# Side-chain preferences at an antibody interface with HicA

The target is a *Thermococcus* HicA, the toxin of a toxin-antitoxin pair. The site combines an exposed β-sheet surface, an adjoining loop, parts of the flanking helices and the C-terminal tail. The binder is an antibody Fv with a heavy chain (HC) and a light chain (LC). Nothing here has been assayed: all structures and effects on binding are computational predictions.

Target sequence: MPMKRDHLVSTLTSKGFQKVTNRDHDWFFFVDPHTGEVYTQIRTKLSRGKKYKTLSDDLLQKIRRQLKFENKKQFTDYIKCTYTHVDHYNSLKQRGLI

Starting Fv: VH: EVQLVESGGGLVQPGGSLRLSCAASGFSIDNGHMHWVRQAPGKGLEWVASIRVSSGIKSYADSVKGRFTISADTSKNTAYLQMNSLRAEDTAVYYCARPNLYFDYDSDPLIYQEYWGQGTLVTVSS VL: DIQMTQSPSSLSASVGDRVTITCRASQSIRNALAWYQQKPGKAPKLLIYSASSLESGVPSRFSGSRSGTDFTLTISSLQPEDFATYYCQQRYDGLTFGQGTKVEIK

Backbone model:
């Protein structure tokens, strides 16, 4: 199911990613919920522009993989707020990714 | 110009309370962490508390758990440290700090920079 | 809690000397280690983050390195403005500082 760009941006910024903007893109970097340490290896970018208001399923799966969510359900749970910033932090640490 | 300004320090008796403020200007505190770090006279640095402002996730050093509460008010662009049940060992200069991440306008390298306030002195004495 | 053992507690050095300061973590903290400089009456200033990344505006004579749980701050040629107290800080679990190293003029 396609998703609105603004909904994903709002979820990322409220739930564990720091938004950092340059000329061409909005970048999102994972941040430690407790210490504020930035993990730049856990990141994605979104283009700006009028035609990018809706994100395709293919792009959402690319974003999911870049942000190291394990599967579609975990990413869906994150967007629906049942999988939290702290949950993702714990998953990433347990998997040795941070 | 980015600034952090601490206030609210002073002299207080053991068992008393104080609330410290960290007013930010030149950026929004909303998208990031705010930290409190203290330094007793002649001693080293000690982390006290942190908050991720957008989510309200808070962390505390063991030495202050249950006595101190960190908070933030985005409408005032200010972080707070409520200090209760103060003890002599809480005497210190209290700093607030903010990690910041941005792209340089003239290039695209990601820049990490950390802003600190000037500190506010809290003295707890009987 | 992660303990950070910093050494030495103080040292005396001359302008131009190579200075090294070490911190040992009580457990793995990967690269989540920062180095700070602090001058009397001033707030700390970040020098190094992620063990070896130089903060913007910090002179290249400063460098950081990691070997396992041992971390080193090196000043390749000490300058008059480098006389200060230096702290390491782990950022892996909590935000624990080392005890500090005072660098004094000889």
């Amino acid at each position: 199911m396609p998703m609105k760009r603004d909904h994903l941006v709002s979820t990322l910024t409220s739930k564990g990613f720091q938004k950092v903007t340059n000329r061409d893109h909005d970048w999102f970097f994972f941040v430690d919920p407790h210490t504020g340490e930035v993990y730049t290896q856990i990141r994605t970018k979104l283009s700006r522009g009028k035609k990018y208001k809706t994100l395709s399923d293919d792009l959402l799966q690319k974003i999911r993989r870049q942000l190291k969510f394990e599967n579609k359900k975990q990413f869906t749970d994150y967007i629906k707020c049942t999988y939290t910033h702290v949950d993702h932090y714990n998953s990433l640490k347990q998997r040795g990714l941070i | 110009e980015v600034q952090l300004v601490e206030s609210g320090g002073g002299l207080v008796q053991p068992g008393g309370s104080l609330r410290l403020s960290c007013a930010a200007s030149g950026f929004s505190i909303d998208n990031g962490h705010m930290h409190w770090v203290r330094q007793a006279p002649g001693k080293g640095l000690e982390w006290v508390a942190s908050i991720r402002v957008s989510s309200g996730i808070k962390s505390y050093a063991d030495s202050v758990k249950g006595r101190f509460t960190i908070s933030a008010d985005t409408s005032k662009n200010t972080a707070y440290l409520q200090m209760n049940s103060l003890r002599a060992e809480d005497t210190a200069v209290y700093y607030c700090a903010r990690p910041n991440l941005y792209f340089d306008y003239d290039s695209d390298p990601l820049i990490y920079q950390e802003y600190w306030g000037q500190g506010t002195l809290v003295t707890v004495s009987s | 809690d992660i303990q950070m053992t910093q050494s030495p507690s103080s040292l005396s050095a001359s302008v131009g000397d190579r200075v090294t300061i070490t911190c040992r973590a009580s457990q793995s903290i990967r690269n989540a280690l920062a180095w700070y400089q602090q001058k009397p009456g001033k707030a700390p200033k970040l020098l190094i983050y992620s063990a070896s990344s130089l903060e913007s505006g910090v002179p290249s004579r400063f460098s950081g390195s990691r070997s396992g749980t041992d971390f080193t701050l090196t000043i390749s040629s000490l300058q008059p403005e480098d006389f200060a107290t230096y702290y390491c800080q782990q950022r892996y679990d909590g935000l624990t500082f080392g005890q500090g190293t005072k660098v004094e003029i000889k």

Numbering runs sequentially along each chain, and residues without an HC or LC label belong to the target. Initially, HC Leu101, HC Phe103 and HC Leu110 cover the sheet, HC His33 meets the loop at Pro33, and LC Arg91 forms a salt bridge with Glu37. Each variant is compared with the reference, the best design so far.

## The central loop and neighbouring sheet

For the HC Ser50Leu and LC Arg91Leu variant, predicted affinity declines sharply. No reliable complex emerges. Leucine cannot reproduce the arginine's salt bridge to Glu37, a plausible cost, although added bulk at HC 50, near His34, may contribute.

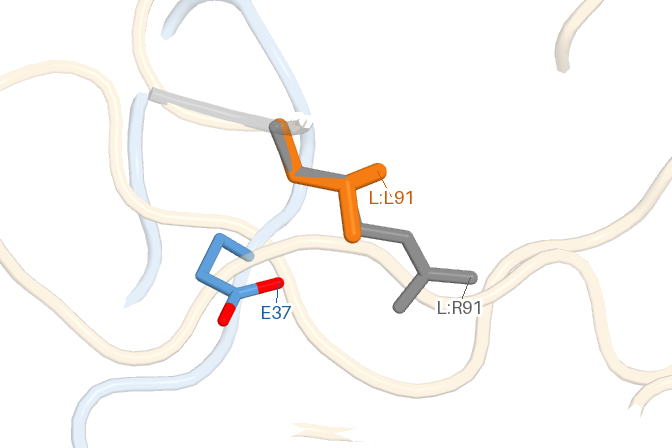
LC Arg91Leu is overlaid on the reference pose beside Glu37, with the old side chain gray, the new one orange and the target blue. Each close-up shows one of several predicted models, with close polar atoms joined by dashes; the discussion ignores those that don't recur across predictions.

Here HC Asn31Gln with LC Gly94His is examined. Modelled binding is greatly diminished, and the orientation is uncertain. The asparagine lies against Gln18 and hydrogen-bonds to the Lys19 backbone, an arrangement a longer amide may not fit; the glycine only grazes Thr35.

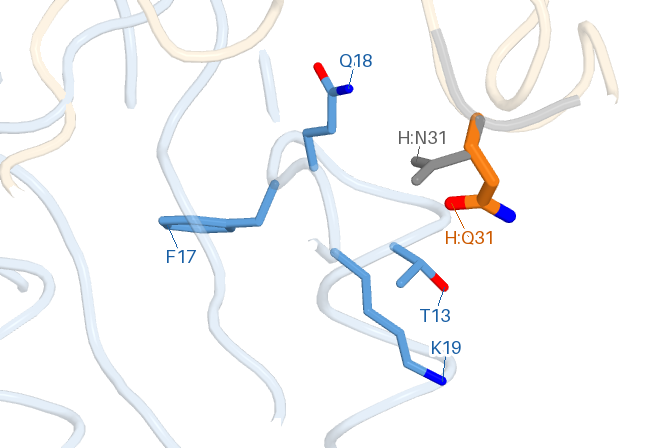
HC Asn31Gln is overlaid on the reference pose near Gln18 and Lys19.

Against the reference, HC Ser59Arg with LC Tyr92Asn ranks far lower for predicted binding. Its contacts cannot be assigned. The tyrosine rests on Lys93, a contact the smaller asparagine may lose, while arginine adds bulk and charge near His34.

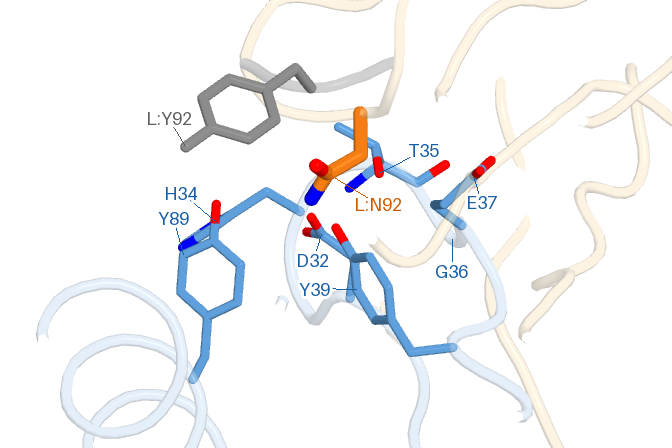
LC Tyr92Asn is superimposed on the reference pose near Glu37, Tyr39 and Tyr89.

With HC Asn31Leu and HC Tyr112Ile, computed affinity falls steeply. The Fv has no dependable placement. Leucine lacks an amide to offer the Lys19 backbone, and the tyrosine, only marginally touching Val38, might support its own loop.

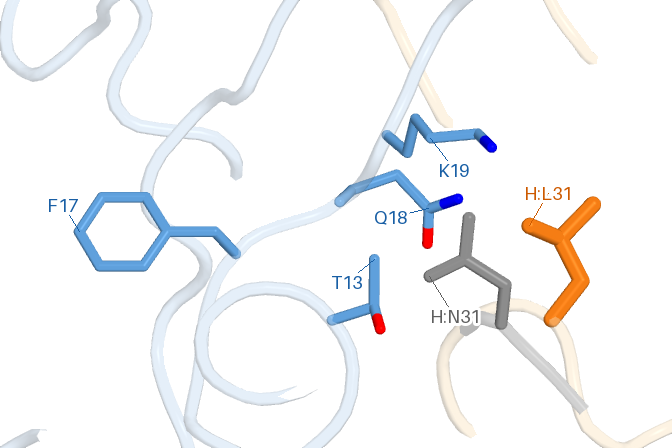
HC Asn31Leu is shown with Thr13, Phe17, Gln18 and Lys19.

HC Leu101Val with LC Tyr92Leu strongly diminishes predicted binding. The geometry is unresolved, but valine may be too short to span Val20, Phe29 and Val38 as HC Leu101 does. The aromatic ring beside Lys93 is also removed.

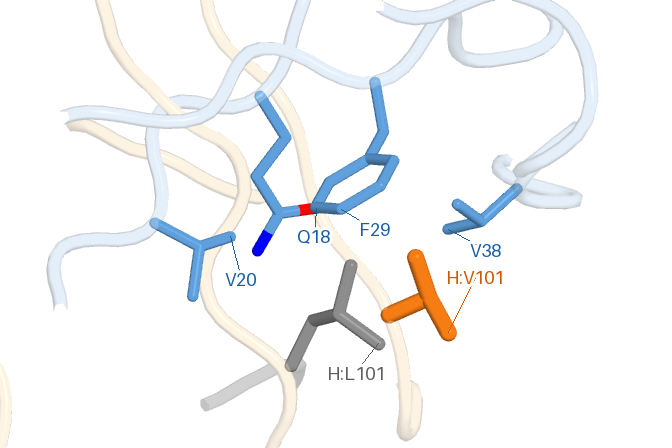
HC Leu101Val is overlaid on the reference pose among Val20, Phe29 and Val38.

The HC His35Ile and HC Asp108Thr variant ranks far below the reference in modelled binding. It adopts no credible pose. The original residues merely brush Thr35 and Asn22, respectively, so their contacts do not explain the loss.

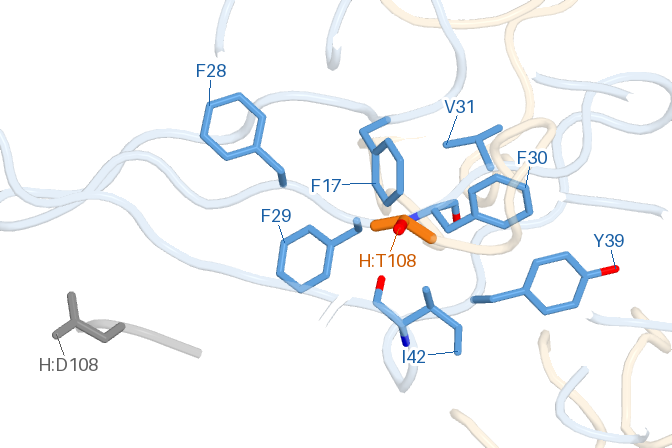
HC Asp108Thr is superimposed on the reference pose with Phe28, Phe29 and Phe30.

For HC Ser59His with LC Gly94Asn, expected affinity drops sharply. The complex is again poorly defined. Both substitutions enlarge small residues bordering His34 and Thr35, but those faint contacts leave the cause unclear.

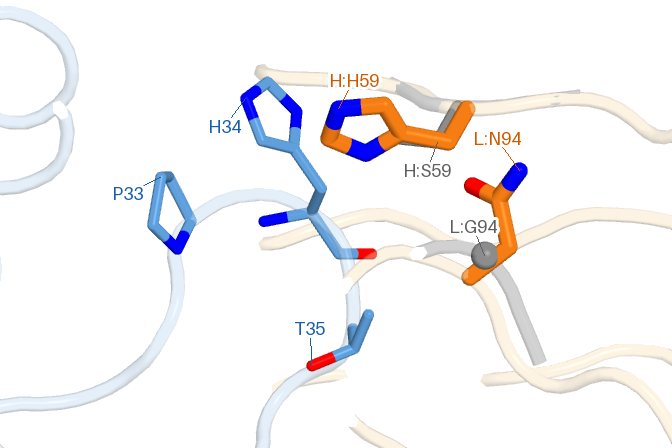
HC Ser59His and LC Gly94Asn are overlaid on the reference pose near His34 and Thr35.

## Backbone contacts along the site

Here HC His33Val accompanies HC Phe103Tyr, and predicted binding is diminished. Valine loses the histidine's hydrogen bonds to the Asp32 and Pro33 backbone and finds no stable partner. Tyrosine hydrogen-bonds to Trp27 but leaves Thr21. The pose shifts, giving HC Arg52 new contacts while separating HC Leu101 from Phe29.

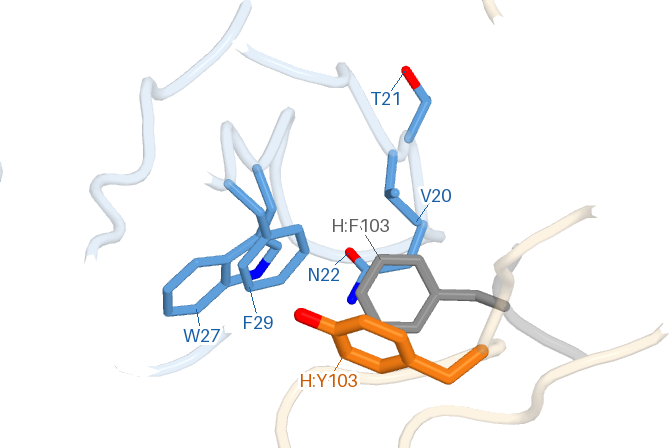
HC Phe103Tyr is shown with Val20, Thr21, Asn22 and Trp27.

Relative to the reference, HC Ser50Val with LC Tyr92Pro ranks lower for computed binding. Valine gains contact with Thr35, but proline gives up the packing and backbone hydrogen bond to Lys93. HC His33 also loses its bonds to the target backbone, suggesting a disturbed fit along the loop.

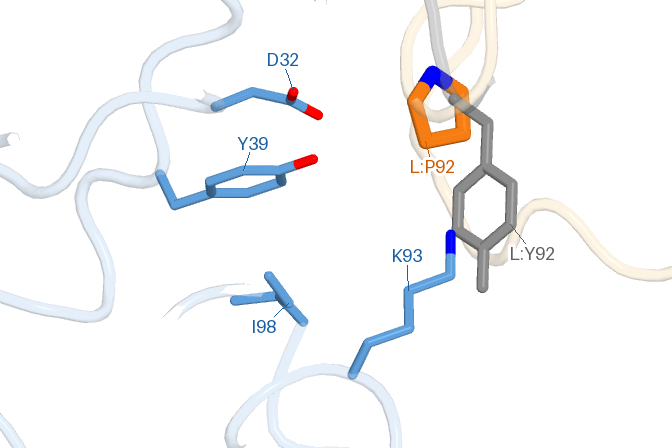
LC Tyr92Pro is shown with Asp32, Tyr39, Lys93 and Ile98.

For HC Ser50Val with HC Ser55Arg, predicted affinity declines. Valine again meets Thr35 and arginine bonds to the Ser14 backbone, yet Pro33 loses its hydrogen bond with HC His33 and its contact with HC Ile57. That bond disappears in both HC Val50 variants, which tentatively implicates the valine.

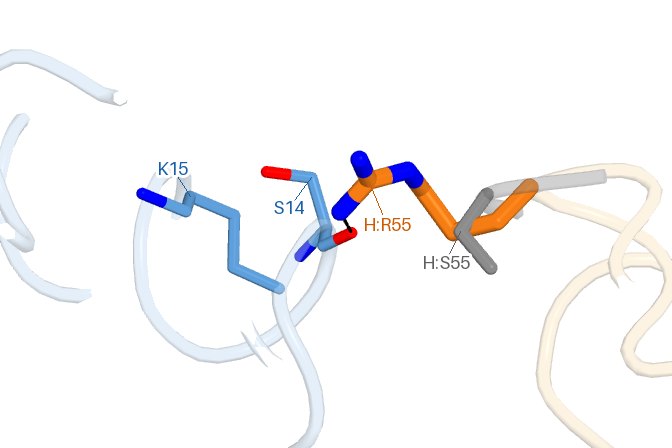
HC Ser55Arg is shown beside Ser14 and Lys15.

Here HC Arg52Tyr with HC Asn100Thr is examined, and modelled binding is enhanced. Tyrosine trades a hydrogen bond to the Phe17 backbone for packing against Gly16 and His85, where a flat ring may fit better than a flexible cation. Threonine skims Gln18, whereas the asparagine has no persistent contact. Both substitutions enter the reference.

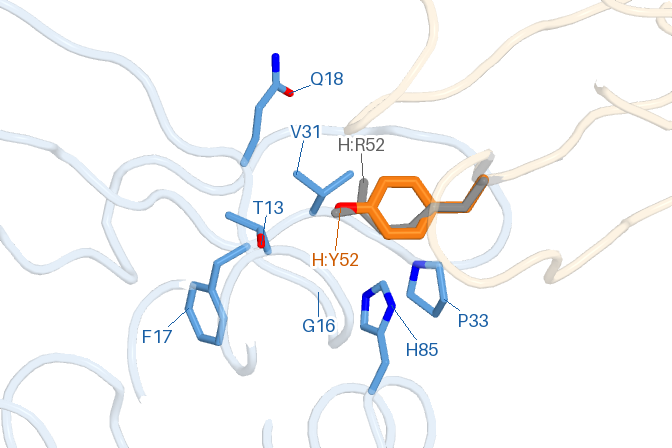
HC Arg52Tyr is shown with Gly16, Phe17 and His85.

## Packing at Thr35 and across the sheet

Against this new reference, LC Gly94Leu with LC Leu95Gly ranks about equally for predicted binding. Moving the leucine leaves only glancing contacts with His34 and Thr35, so its original packing on Thr35 appears dispensable in this pairing.

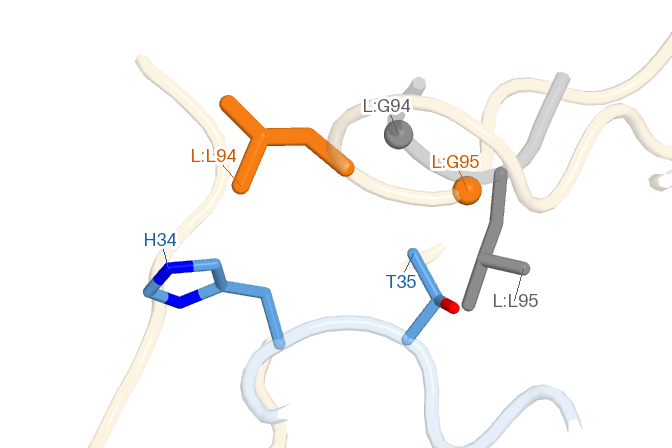
LC Gly94Leu and LC Leu95Gly are shown beside His34 and Thr35.

With HC Leu101Asp and LC Arg30Asn, computed affinity declines steeply. No trustworthy arrangement is found. Burying a carboxylate among Val20, Phe29 and Val38 would probably be costly, and asparagine may not reach Ile98 as the arginine does.

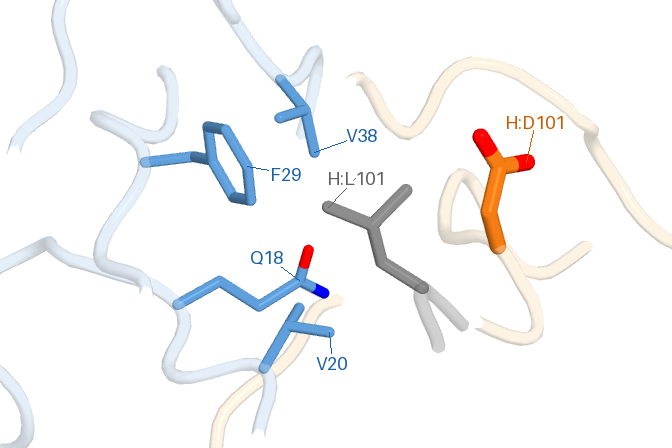
HC Leu101Asp is shown with Val20, Phe29 and Val38.

Combining HC Asn31Gln with HC Phe103Tyr diminishes predicted binding. Glutamine contacts Thr13 instead of Gln18, and HC Ser54 loses its hydrogen bond to the Thr13 backbone. Tyrosine keeps the phenylalanine's packing partners, so the disturbance at Thr13 may be responsible, though a cost from the hydroxyl remains possible.

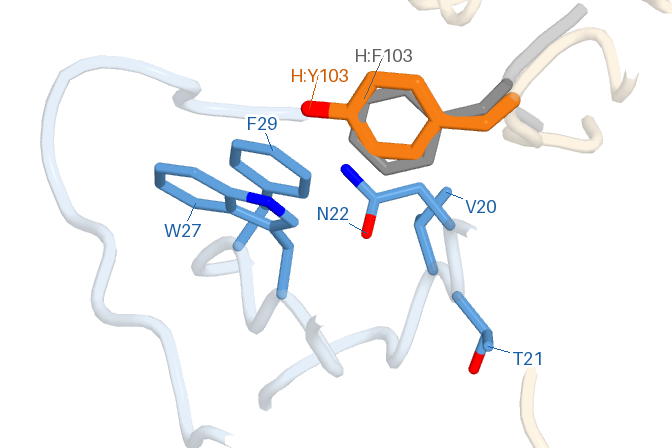
HC Phe103Tyr appears among Val20, Thr21, Asn22 and Trp27.

## Glu37, His34 and the C-terminal helix

Compared with the reference, LC Ala32Lys with LC Tyr92Arg ranks higher for modelled binding. Where alanine scarcely reaches Glu37, lysine forms a salt bridge and also lies against Tyr39. Arginine exchanges packing on Lys93 for a hydrogen bond to the Ile98 backbone, and HC Ser59 gains one to the His34 backbone. These gains apparently outweigh placing arginine near the like-charged Lys93. Both substitutions are kept.

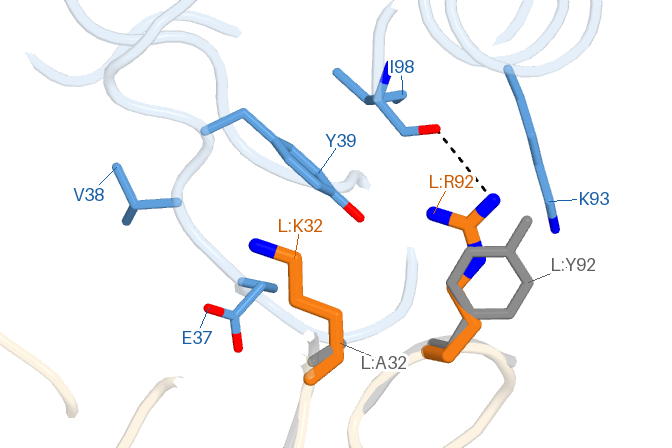
LC Ala32Lys and LC Tyr92Arg are shown with Glu37, Tyr39, Lys93 and Ile98.

For HC Ile57Val with LC Gly94Tyr, predicted affinity improves. Valine retains Pro33 and contacts Val86 in place of His85. Tyrosine settles against His34, supplying surface that glycine lacks and perhaps offsetting the loss of the HC Ser59 bond to that residue's backbone. The pair is carried forward.

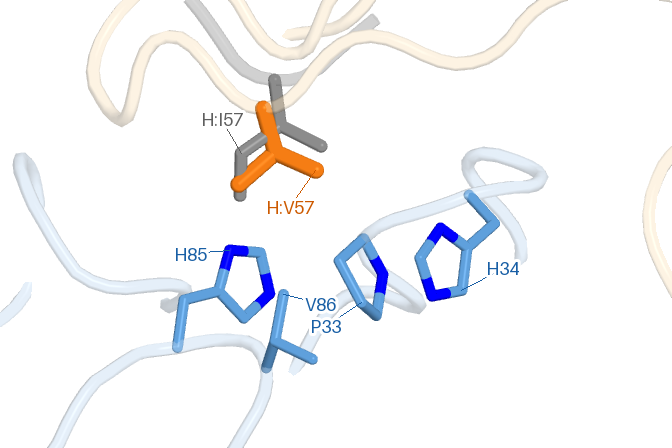
HC Ile57Val is shown with Pro33, His34, His85 and Val86.

Here HC Ser55Arg joins LC Arg91Lys, and computed binding is greatly diminished. The serine's hydrogen bond to His85 gives way to arginine contacts with Ser14 and Lys15. Lysine bonds to Thr35 through its backbone but, despite its charge, loses the Glu37 salt bridge. HC Val57 and LC Tyr94 also lose their packing against Val86 and His34.

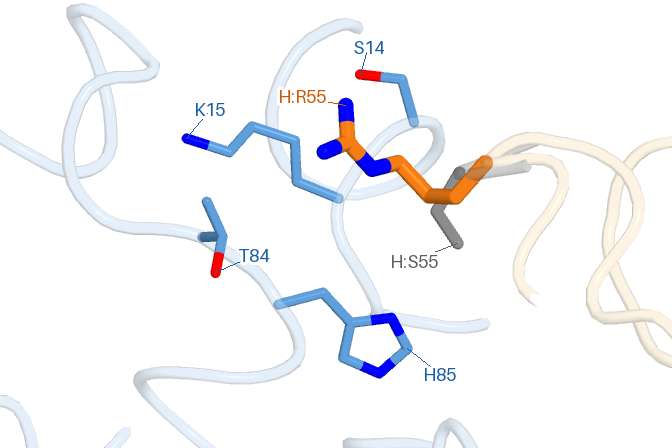
HC Ser55Arg is shown with Ser14, Lys15, Thr84 and His85.

The HC Ser55Ala and LC Arg91Tyr variant ranks far below the reference for predicted binding. Its pose is uncertain, but alanine has no hydroxyl for His85 and tyrosine no charge for Glu37, so the same interactions are probably at stake.

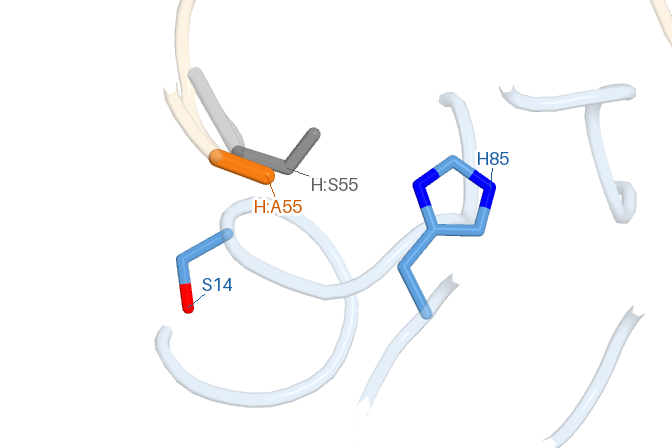
HC Ser55Ala is overlaid on the reference pose beside Ser14 and His85.

## The interface as a whole

The best design carries HC Arg52Tyr, HC Ile57Val, HC Asn100Thr, LC Ala32Lys, LC Tyr92Arg and LC Gly94Tyr. It ranks far above the start in predicted binding, with a confidently modelled interface.

Final Fv: VH: EVQLVESGGGLVQPGGSLRLSCAASGFSIDNGHMHWVRQAPGKGLEWVASIYVSSGVKSYADSVKGRFTISADTSKNTAYLQMNSLRAEDTAVYYCARPTLYFDYDSDPLIYQEYWGQGTLVTVSS VL: DIQMTQSPSSLSASVGDRVTITCRASQSIRNKLAWYQQKPGKAPKLLIYSASSLESGVPSRFSGSRSGTDFTLTISSLQPEDFATYYCQQRRDYLTFGQGTKVEIK

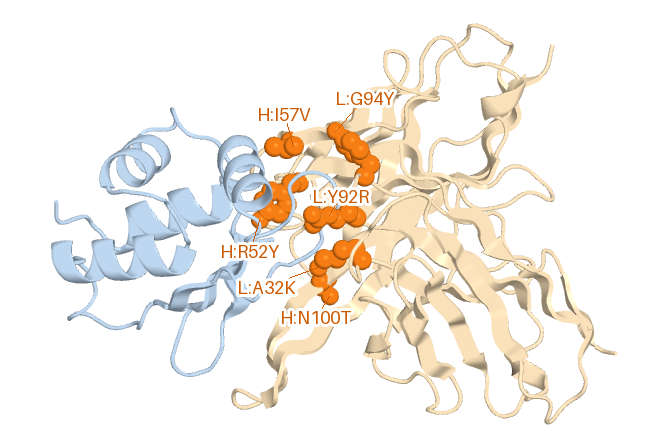
The final complex shows the target in pale blue, the binder in pale orange and the substituted side chains as orange spheres.

Because substitutions come in pairs, preferences at single positions are inferences. On the sheet, the predictions favor hydrophobic cover from HC Leu101, HC Phe103 and the unvaried HC Leu110. Exposed target backbone suits the hydrogen-bonding side chains of HC Asn31, HC His33 and HC Ser54, while Glu37 suits positive charge from LC Arg91 and LC Lys32, with LC Arg92 accommodated nearby. Tyrosines at HC 52 and LC 94 offer rings to His85 and His34, supported by small serines at HC 55 and HC 59 and a compact valine at HC 57.

The predictions disfavor variants that shorten or charge HC Leu101, hydroxylate HC Phe103, enlarge HC Ser50 or HC Ser59, or replace HC Asn31, HC His33, HC Ser55 or LC Arg91, even when lysine preserves that arginine's charge.